Target, YopX protein domain-containing protein (possibly a single domain of it): MGVRRSDYLIIGYDIGYDQYHPDKYDEFEELNEIKEEGKLTYLIDFMNGEYFFVGEIIKCDEEGINGFGTVCLEEHSYEFIDSRMRVKRYIKEKFGMKNVLPRLYLINHFS

Starting antibody Fv, numbered sequentially along each chain: VH: EVQLVESGGGLVQPGGSLRLSCAASGFSVSIYTMSWVRQAPGKGLEWVASISLSRGSTDYADSVKGRFTISADTSKNTAYLQMNSLRAEDTAVYYCARFSSLYRALALWGQGTLVTVSS VL: DIQMTQSPSSLSASVGDRVTITCRASQDIGYVLAWYQQKPGKAPKLLIYSASFLQSGVPSRFSGSGSGTDFTLTISSLQPEDFATYYCQQTLSYPWTFGQGTKVEIK

Structure prediction before any mutation:
Amino acid sequence: MGVRRSDYLIIGYDIGYDQYHPDKYDEFEELNEIKEEGKLTYLIDFMNGEYFFVGEIIKCDEEGINGFGTVCLEEHSYEFIDSRMRVKRYIKEKFGMKNVLPRLYLINHFS
Amino acid sequence: EVQLVESGGGLVQPGGSLRLSCAASGFSVSIYTMSWVRQAPGKGLEWVASISLSRGSTDYADSVKGRFTISADTSKNTAYLQMNSLRAEDTAVYYCARFSSLYRALALWGQGTLVTVSS
Amino acid sequence: DIQMTQSPSSLSASVGDRVTITCRASQDIGYVLAWYQQKPGKAPKLLIYSASFLQSGVPSRFSGSGSGTDFTLTISSLQPEDFATYYCQQTLSYPWTFGQGTKVEIK
């Protein structure tokens, strides 16, 4: 089996696959390797070229077989708002994009 | 300066063992997947093994599984390929290369080290 | 396992010619394809990553295209320094596999 599915629940923003230019810093490599709850990461759609998500992971299932169970999120909690603001700040600082609104996404990621 | 330098190649008899080293400078081996790629004389490129310390994984080509072990030492910033039970078909130039998950490619290569397995 | 098949295995061309090399994957690999150049006695050098993106320092006469299973490396105007063997590689899944190579010779 060449292609596998990984599932992610993130607070994030799709900055667009056209922003894919990885000839920059080692920092970008480290972020793309980190797939842990509470960590900032990238999800880049190398299969279809449709998205480039930047976000903080709420849940992940890298093997696509374990699932998340029941997840309850309070969208207006301090934790949720703080996560959204951290992602927004990161995108502004690293990609120059102002006024983005990070949202909750469930992503079925094929790689 | 960003570079990779392999060492440890040489002549060894069939059934013997050899350890290759890949010293990295200008970046940490803990961030990137480190790989070994070999090329038999006059032949194409063959991926051999990869290690990702950040993901905690190793992967091997079927032709070397059980005989070769890839490892890395972050204190020396060096990756290794321990090769046991060597066979004549393992004769090749062995390249160390750095993989980038963002590029999905091997953008940085060492100069290679020759391993000859012969009686 | 994903097999990568290059065509042609070798070619001869003149300086200034447009050269096209193809690579076919045995299954859909999306954009996860790299092209390398290797000169005799040297390590491979990355030319193209993610099917179509030019590596820093690579001349603009090199370009890559394709997705899914069919990929093309093009040299728009062959130069004397482009004598080399060219390899495609997929890194979507282990085992990572290379094409068998295409040797480009000048007439």
């Amino acid at each position: 089996m060449g292609v596998r599915r990984s599932d992610y629940l993130i607070i994030g923003y799709d900055i667009g696959y056209d922003q894919y230019h990885p000839d920059k810093y080692d920092e970008f490599e480290e972020l793309n390797e980190i797939k842990e709850e509470g960590k900032l990461t990238y999800l880049i759609d190398f299969m279809n070229g449709e998205y480039f998500f930047v976000g903080e992971i709420i849940k992940c299932d890298e093997e696509g077989i374990n699932g998340f169970g029941t997840v309850c999120l309070e969208e207006h909690s301090y934790e949720f708002i703080d996560s959204r603001m951290r992602v927004k700040r990161y995108i502004k600082e690293k990609f120059g994009m102002k006024n983005v609104l990070p949202r909750l996404y469930l992503i079925n990621h094929f790689s | 300066e960003v570079q990779l330098v392999e060492s440890g190649g040489g002549l060894v008899q069939p059934g013997g063992s050899l350890r290759l080293s890949c010293a990295a400078s200008g970046f940490s081996v803990s961030i990137y997947t480190m790989s070994w790629v070999r090329q038999a004389p006059g032949k194409g490129l063959e991926w051999v093994a990869s290690i990702s310390l950040s993901r905690g994984s190793t992967d091997y080509a079927d032709s070397v599984k059980g005989r070769f072990t890839i490892s890395a030492d972050t204190s020396k910033n060096t990756a290794y390929l321990q090769m046991n039970s060597l066979r004549a078909e393992d004769t090749a130039v062995y390249y160390c290369a750095r993989f980038s998950s963002l590029y999905r490619a091997l953008a940085l290569w060492g100069q290679g080290t020759l391993v000859t397995v012969s009686s | 396992d994903i097999q990568m098949t290059q065509s042609p295995s070798s070619l001869s061309a003149s300086v200034g010619d447009r050269v096209t090399i193809t690579c076919r994957a045995s299954q859909d690999i999306g954009y996860v394809l790299a092209w390398y150049q290797q000169k005799p006695g040297k390590a491979p050098k990355l030319l193209i990553y993610s099917a179509s993106f030019l590596q820093s320092g690579v001349p603009s006469r090199f370009s890559g295209s394709g997705s899914g299973t069919d990929f093309t490396l093009t040299i728009s105007s062959l130069q004397p320094e482009d004598f080399a063997t060219y390899y495609c590689q997929q890194t979507l899944s282990y085992p990572w596999t290379f094409g068998q190579g295409t040797k480009v010779e000048i007439k």

All structures and binding outcomes reported here were computed, and none was measured.

Trial 1 combined heavy-chain S101K with light-chain Y49W. S101, in CDR-H3, had hydrogen-bonded to E29, N32 and E33 on a target helix, and framework residue Y49 had rested against target Y20 and P22. The pair was judged likely to be a large setback, and the starting design remained the baseline. The variant could not be placed reliably on the target. Either larger side chain may have crowded the interface, but their effects could not be separated.

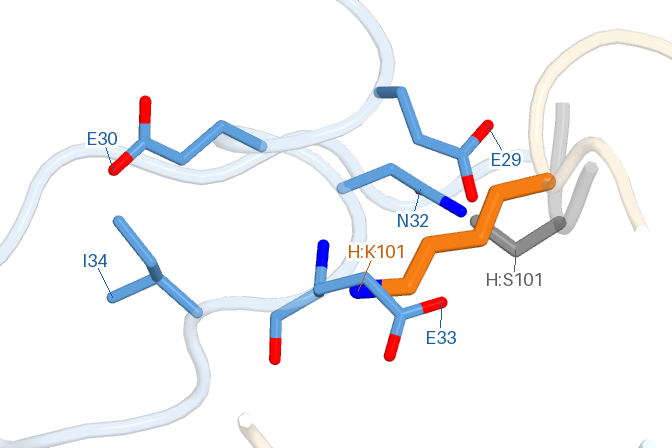
Heavy-chain S101K overlaid on the earlier design's pose near target E29, N32 and E33, with the old side chain gray, the new one orange and target residues blue, as in all close-ups. Dashes in these pictures mark polar contacts in a single prediction; the text follows the consensus of the predictions, so the two can differ.

Trial 2 introduced heavy-chain S54R in CDR-H2, where the serine had hydrogen-bonded to target E33. Predicted binding improved, and the variant became the baseline. The arginine lay along E33, hydrogen-bonded to its backbone and formed a salt bridge with target E62. Reaching this acidic loop probably outweighed the contacts lost between heavy-chain I31 and target E30 and between heavy-chain L102 and target Y42.

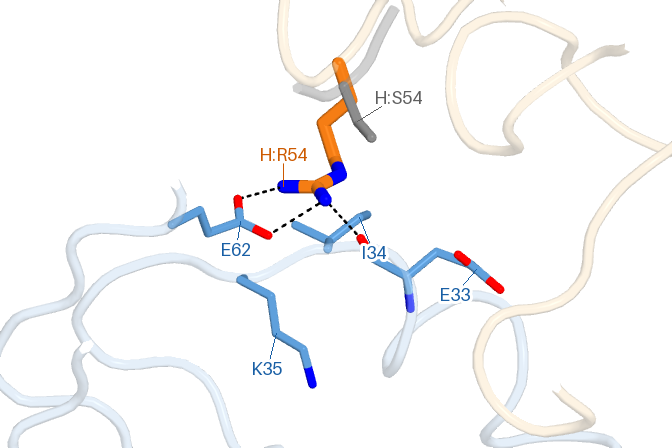
Heavy-chain S54R near target E33 and E62, with the old binder overlaid on the new pose.

Trial 3 tested heavy-chain F99Y, at a CDR-H3 residue that only grazed target E33. The variant was predicted to lose much of its affinity and was discarded. No dependable pose emerged, and the contacts did not explain the result. The added hydroxyl may have disturbed packing within the antibody.

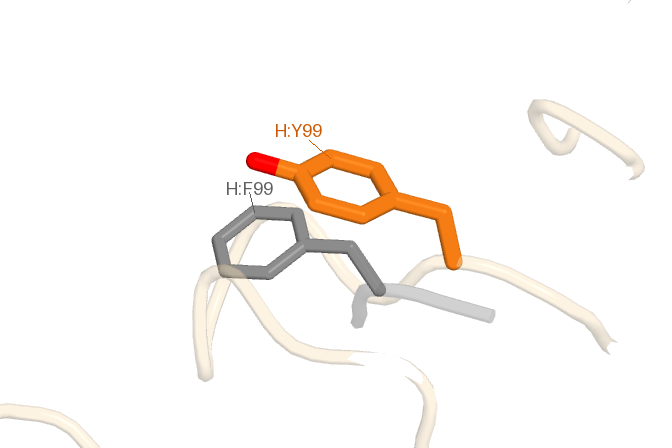
Heavy-chain F99Y, with no target residue close enough to be drawn.

Trial 4 made heavy-chain Y32V in CDR-H1, replacing a ring that lay across target E29, E30 and E33. Computed affinity fell far below the baseline. Valine kept only marginal contact with E29, and the losses elsewhere included the salt bridge from heavy-chain R98 to that glutamate. The short, branched side chain was probably unable to cover the helix face as tyrosine had.

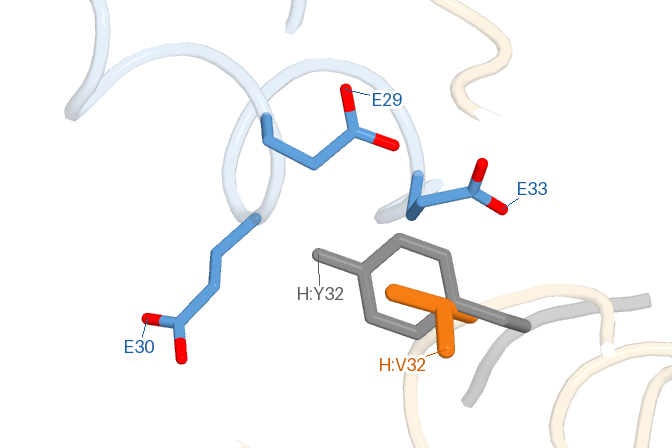
Heavy-chain Y32V beside target E29, E30 and E33.

Trial 5 placed heavy-chain S100N in CDR-H3, where the serine had hydrogen-bonded to target E29. The substitution was likely a major setback for predicted binding and was dropped. Asparagine kept the hydrogen bond and the light chain gained contacts, but heavy-chain L102 lost contact with E29 and heavy-chain R55 with target R4. These shifts suggested that even a modestly larger residue altered how the antibody sat on the target.

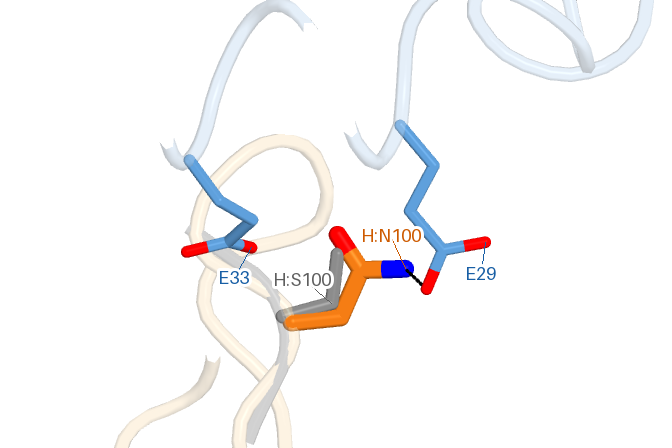
Heavy-chain S100N beside target E29 and E33.

Trial 6 examined heavy-chain R55Y in CDR-H2. The arginine had formed a salt bridge with target E63 while lying against the similarly charged target R4. Modelled binding worsened, and R55 was retained. Tyrosine contacted R4 and hydrogen-bonded to target E62, but the bridge to E63 disappeared, as did that from heavy-chain R54 to E62. Pairing with the acidic loop apparently mattered more than relieving repulsion from R4.

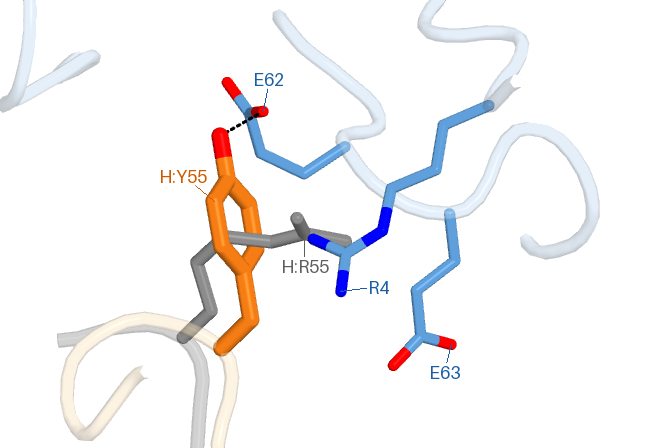
Heavy-chain R55Y among target R4, E62 and E63.

Trial 7 introduced light-chain F53V in CDR-L2, where the phenylalanine had leaned against target Y20. The variant showed a large loss of predicted affinity and was set aside. It yielded no reliable pose, so the contacts could not show whether the cause lay in removing the ring or in introducing valine.

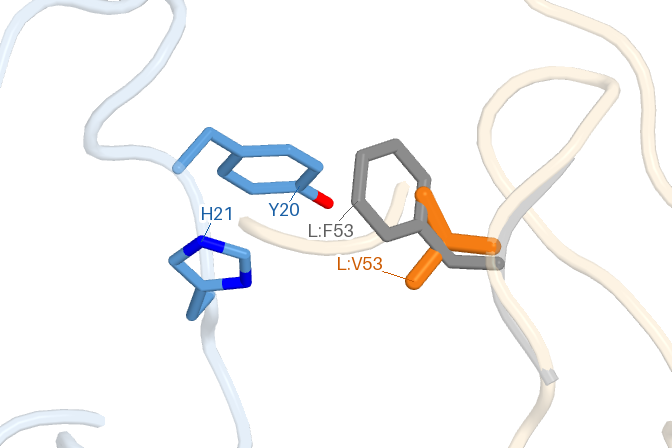
Light-chain F53V overlaid on the earlier design's pose near target Y20 and H21.

Trial 8 returned to the serine that hydrogen-bonded to target E29, this time with heavy-chain S100H. Expected affinity declined sharply from the baseline, which stayed in place. The binding position could not be resolved with confidence. Together with the asparagine result, this suggested that position 100 had little room for anything larger than serine.

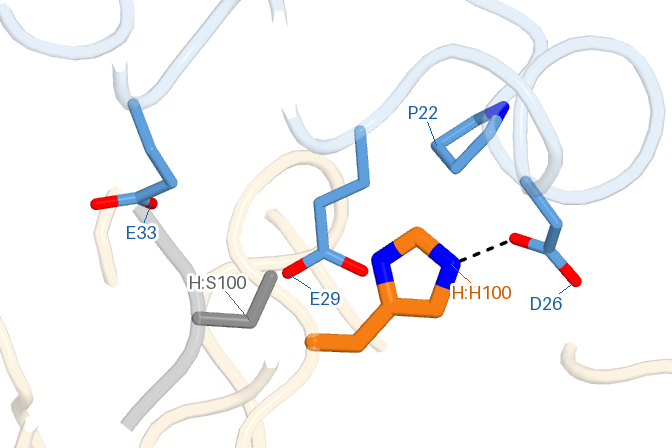
Heavy-chain S100H near target P22, D26, E29 and E33.

Trial 9 tested heavy-chain I31Y in CDR-H1, where the isoleucine had sat against target E33. The prediction marked it as a likely severe setback, and it was not kept. With no trustworthy pose, the cause remained uncertain, although a long aromatic side chain may have fitted poorly so close to the helix.

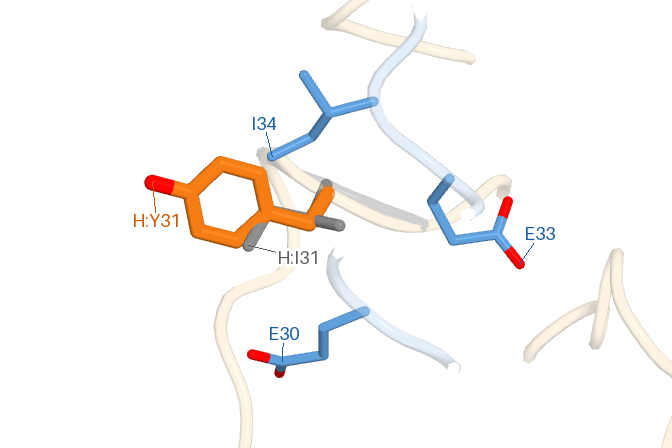
Heavy-chain I31Y overlaid on the earlier design's pose near target E30, E33 and I34.

Trial 10 made heavy-chain S101E. In the baseline, this serine hydrogen-bonded to target E33 through both its side chain and its backbone. Predicted binding worsened, and the serine stayed. Glutamate preserved the backbone bond and touched E33 but lost the side-chain bond. A small, neutral hydrogen-bond donor probably suited this acidic helix better than a longer side chain carrying negative charge.

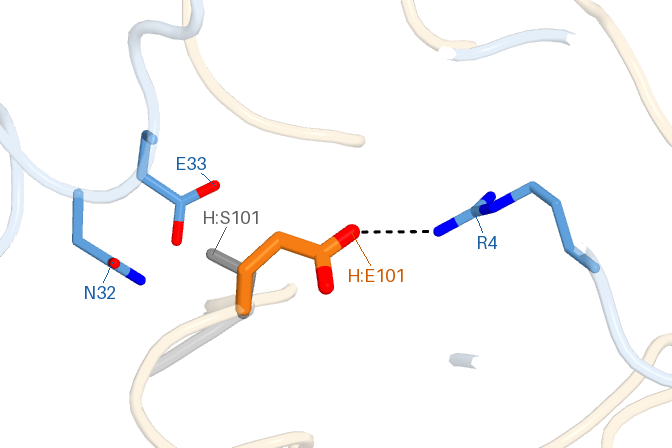
Heavy-chain S101E near target R4, N32 and E33.

Trial 11 examined heavy-chain L102A in CDR-H3. The leucine had nestled among target P22, E29 and N32, with its backbone hydrogen-bonded to target Y20. The variant lost affinity in the prediction and was rejected. Alanine kept the backbone bond and touched target F28, E29 and N32, but not P22, while heavy-chain Y32 lost contact with target E30. A methyl group probably filled this site less well than leucine.

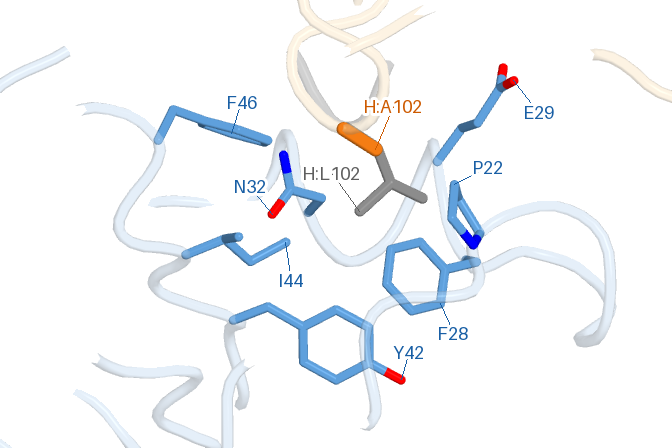
Heavy-chain L102A among target P22, F28, E29 and N32.

Trial 12 combined heavy-chain S52R in CDR-H2 with heavy-chain A107R in CDR-H3. Neither original residue had been in consistent contact with the target. Computed affinity rose above the baseline, and both substitutions were carried forward. R52 formed a salt bridge with target E63 despite lying near target R4, and R107 formed one with target E29. Heavy-chain R54 meanwhile left target E33 and E62 to pair with target E36. Better charge complementarity was the probable reason, although neither substitution could be credited alone.

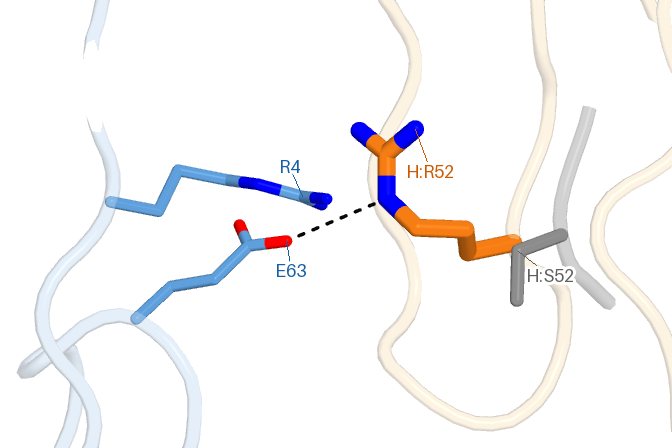
Heavy-chain S52R near target R4 and E63.

Trial 13 introduced light-chain F53G, removing the ring that still rested against target Y20. The model rated this a likely improvement, and it entered the baseline. Glycine made no lasting contact with the target, so the contacts did not account for the gain. Valine had fared far worse here, albeit on an earlier baseline. One reading consistent with both results was that the ring was dispensable and that CDR-L2 accommodated a flexible residue better than a β-branched one.

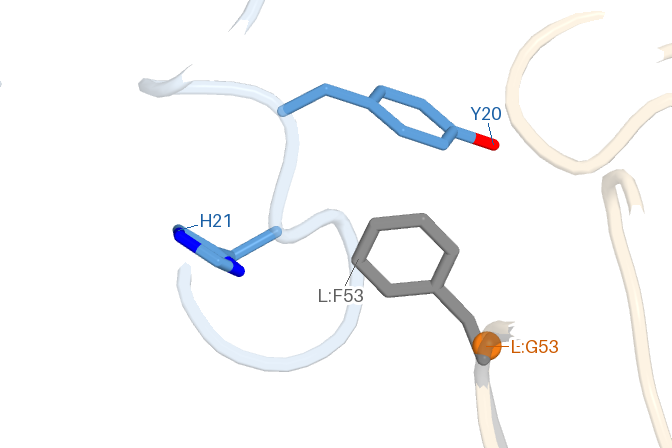
Light-chain F53G near target Y20 and H21.

Trial 14 tested light-chain Y31R in CDR-L1. The tyrosine had contacted F46 and G49 in a target loop and shared a backbone-to-backbone hydrogen bond with F46. Modelled binding improved, making this variant the baseline. Arginine kept that bond, lay against target Y17 and F46, and added hydrogen bonds to the backbone of target M47 and N48. Its long aliphatic stem probably maintained the packing while its guanidinium group engaged the loop's carbonyls.

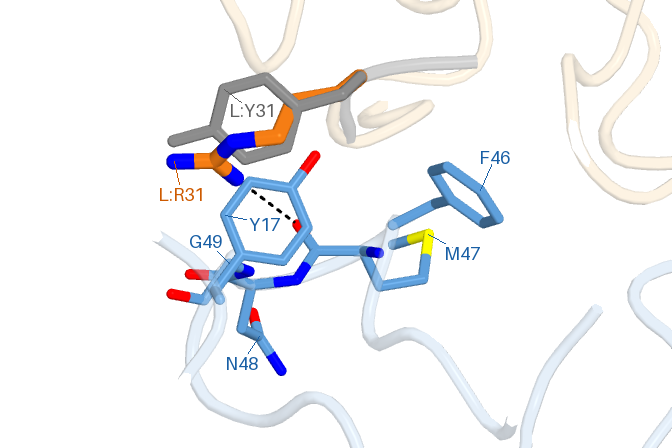
Light-chain Y31R among target Y17, F46, M47, N48 and G49.

Trial 15 made heavy-chain R98Q at the base of CDR-H3, where the arginine had formed a salt bridge with target E29. The variant suffered a large predicted loss of affinity, so R98 was kept. Glutamine did not engage the target consistently. Heavy-chain Y32 also lost contact with target E30 and E33, and heavy-chain I31 shifted from E33 to E29. The salt bridge may therefore have helped hold CDR-H1 in register with the helix.

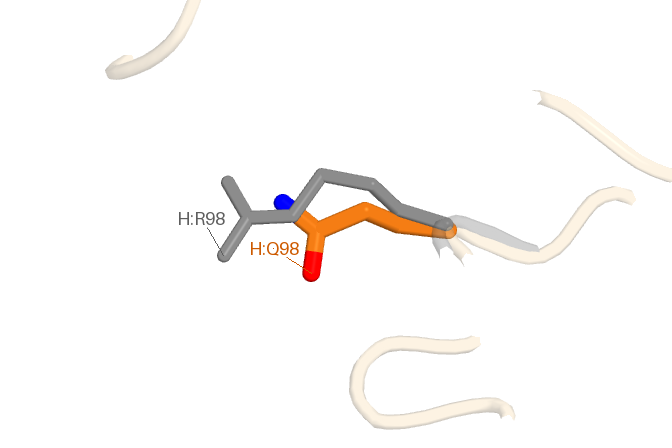
Heavy-chain R98Q, with the old binder overlaid on the new pose and no target residue close enough to be drawn.

Trial 16 paired heavy-chain S57G with light-chain S50A. S57, in CDR-H2, had only brushed target E63, whereas S50, in CDR-L2, had hydrogen-bonded to target Y20 and touched both Y20 and F46. Expected affinity declined from the baseline, and neither substitution was adopted. G57 made no persistent contact, and A50 stayed against both rings without the hydrogen bond. Loss of that bond was a plausible cause, but added flexibility in CDR-H2 could also have contributed.

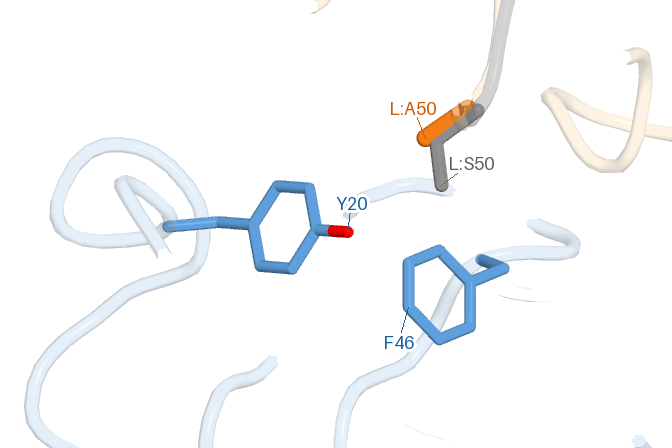
Light-chain S50A beside target Y20 and F46.

Trial 17 combined heavy-chain S101E/Y103F in CDR-H3. S101 had hydrogen-bonded to target N32 and E33. Y103 had lain against target P22 and E29 and hydrogen-bonded to target D26 and the P22 backbone. The pair was a likely setback for predicted binding and was not retained. E101 kept only the backbone hydrogen bond and brought its negative charge close to E33. F103 preserved the packing but not the hydrogen bonds, and light-chain R31 lost its bond to target M47. Because S101E alone had already been unfavorable, the cost of removing the tyrosine hydroxyl remained unresolved.

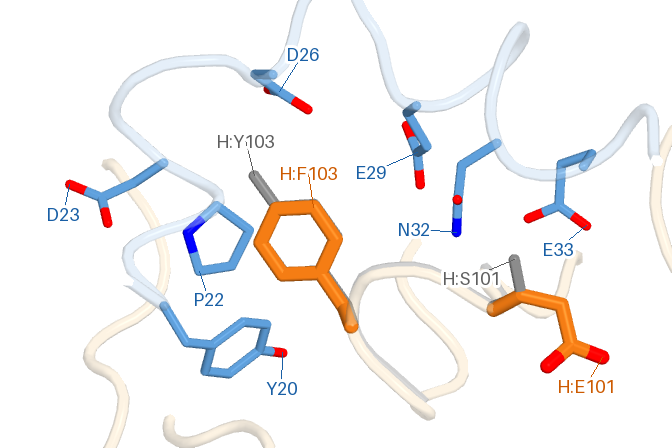
Heavy-chain S101E/Y103F near target P22, D26, E29, N32 and E33.

The best design overall was that of trial 14, carrying heavy-chain S52R/S54R/A107R and light-chain Y31R/F53G. It was predicted to bind far better than the starting design, and its interface was modelled with confidence.

Final design: VH: EVQLVESGGGLVQPGGSLRLSCAASGFSVSIYTMSWVRQAPGKGLEWVASIRLRRGSTDYADSVKGRFTISADTSKNTAYLQMNSLRAEDTAVYYCARFSSLYRALRLWGQGTLVTVSS VL: DIQMTQSPSSLSASVGDRVTITCRASQDIGRVLAWYQQKPGKAPKLLIYSASGLQSGVPSRFSGSGSGTDFTLTISSLQPEDFATYYCQQTLSYPWTFGQGTKVEIK

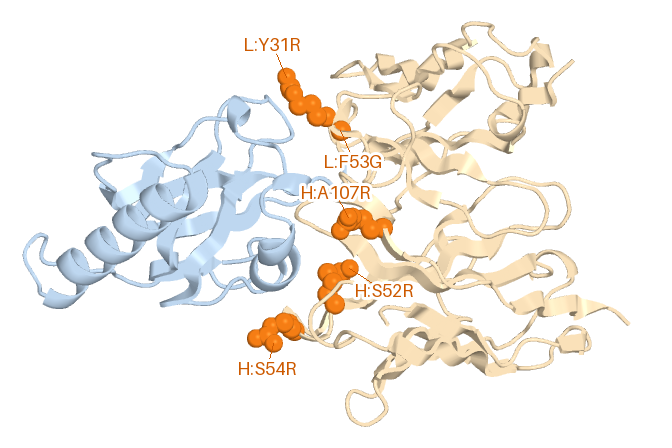
The final complex, with the target pale blue, the binder pale orange and the side chains that differ from the start shown as orange spheres.

Taken together, the predictions favored a binder that met the target's acidic surface with well-placed arginines. Heavy-chain R98 and R107 paired with target E29, and R107 also reached D26. In CDR-H2, heavy-chain R52, R54 and R55 engaged target E36, E62 and E63, while heavy-chain D59 paired with target R4. Against the helix spanning target E29 to E33, shape also appeared to matter. The favored heavy-chain residues there were small hydrogen-bonding serines at 100 and 101, isoleucine at 31, an aromatic ring at 32 and leucine at 102, with phenylalanine retained at 99.

Around target Y20, P22 and F46, the preferred design combined packing with hydrogen bonds through heavy-chain Y103 and light-chain Y49 and S50, although these positions were never varied alone. The predictions also favored light-chain arginine at 31, which bonded to the backbone of target F46 to N48, and glycine at 53. They argued against extra bulk at heavy-chain 31, 99 or 100, negative charge at 101, shortened side chains at 32 or 102, and neutral replacements at 55 or 98, as well as valine at light-chain 53.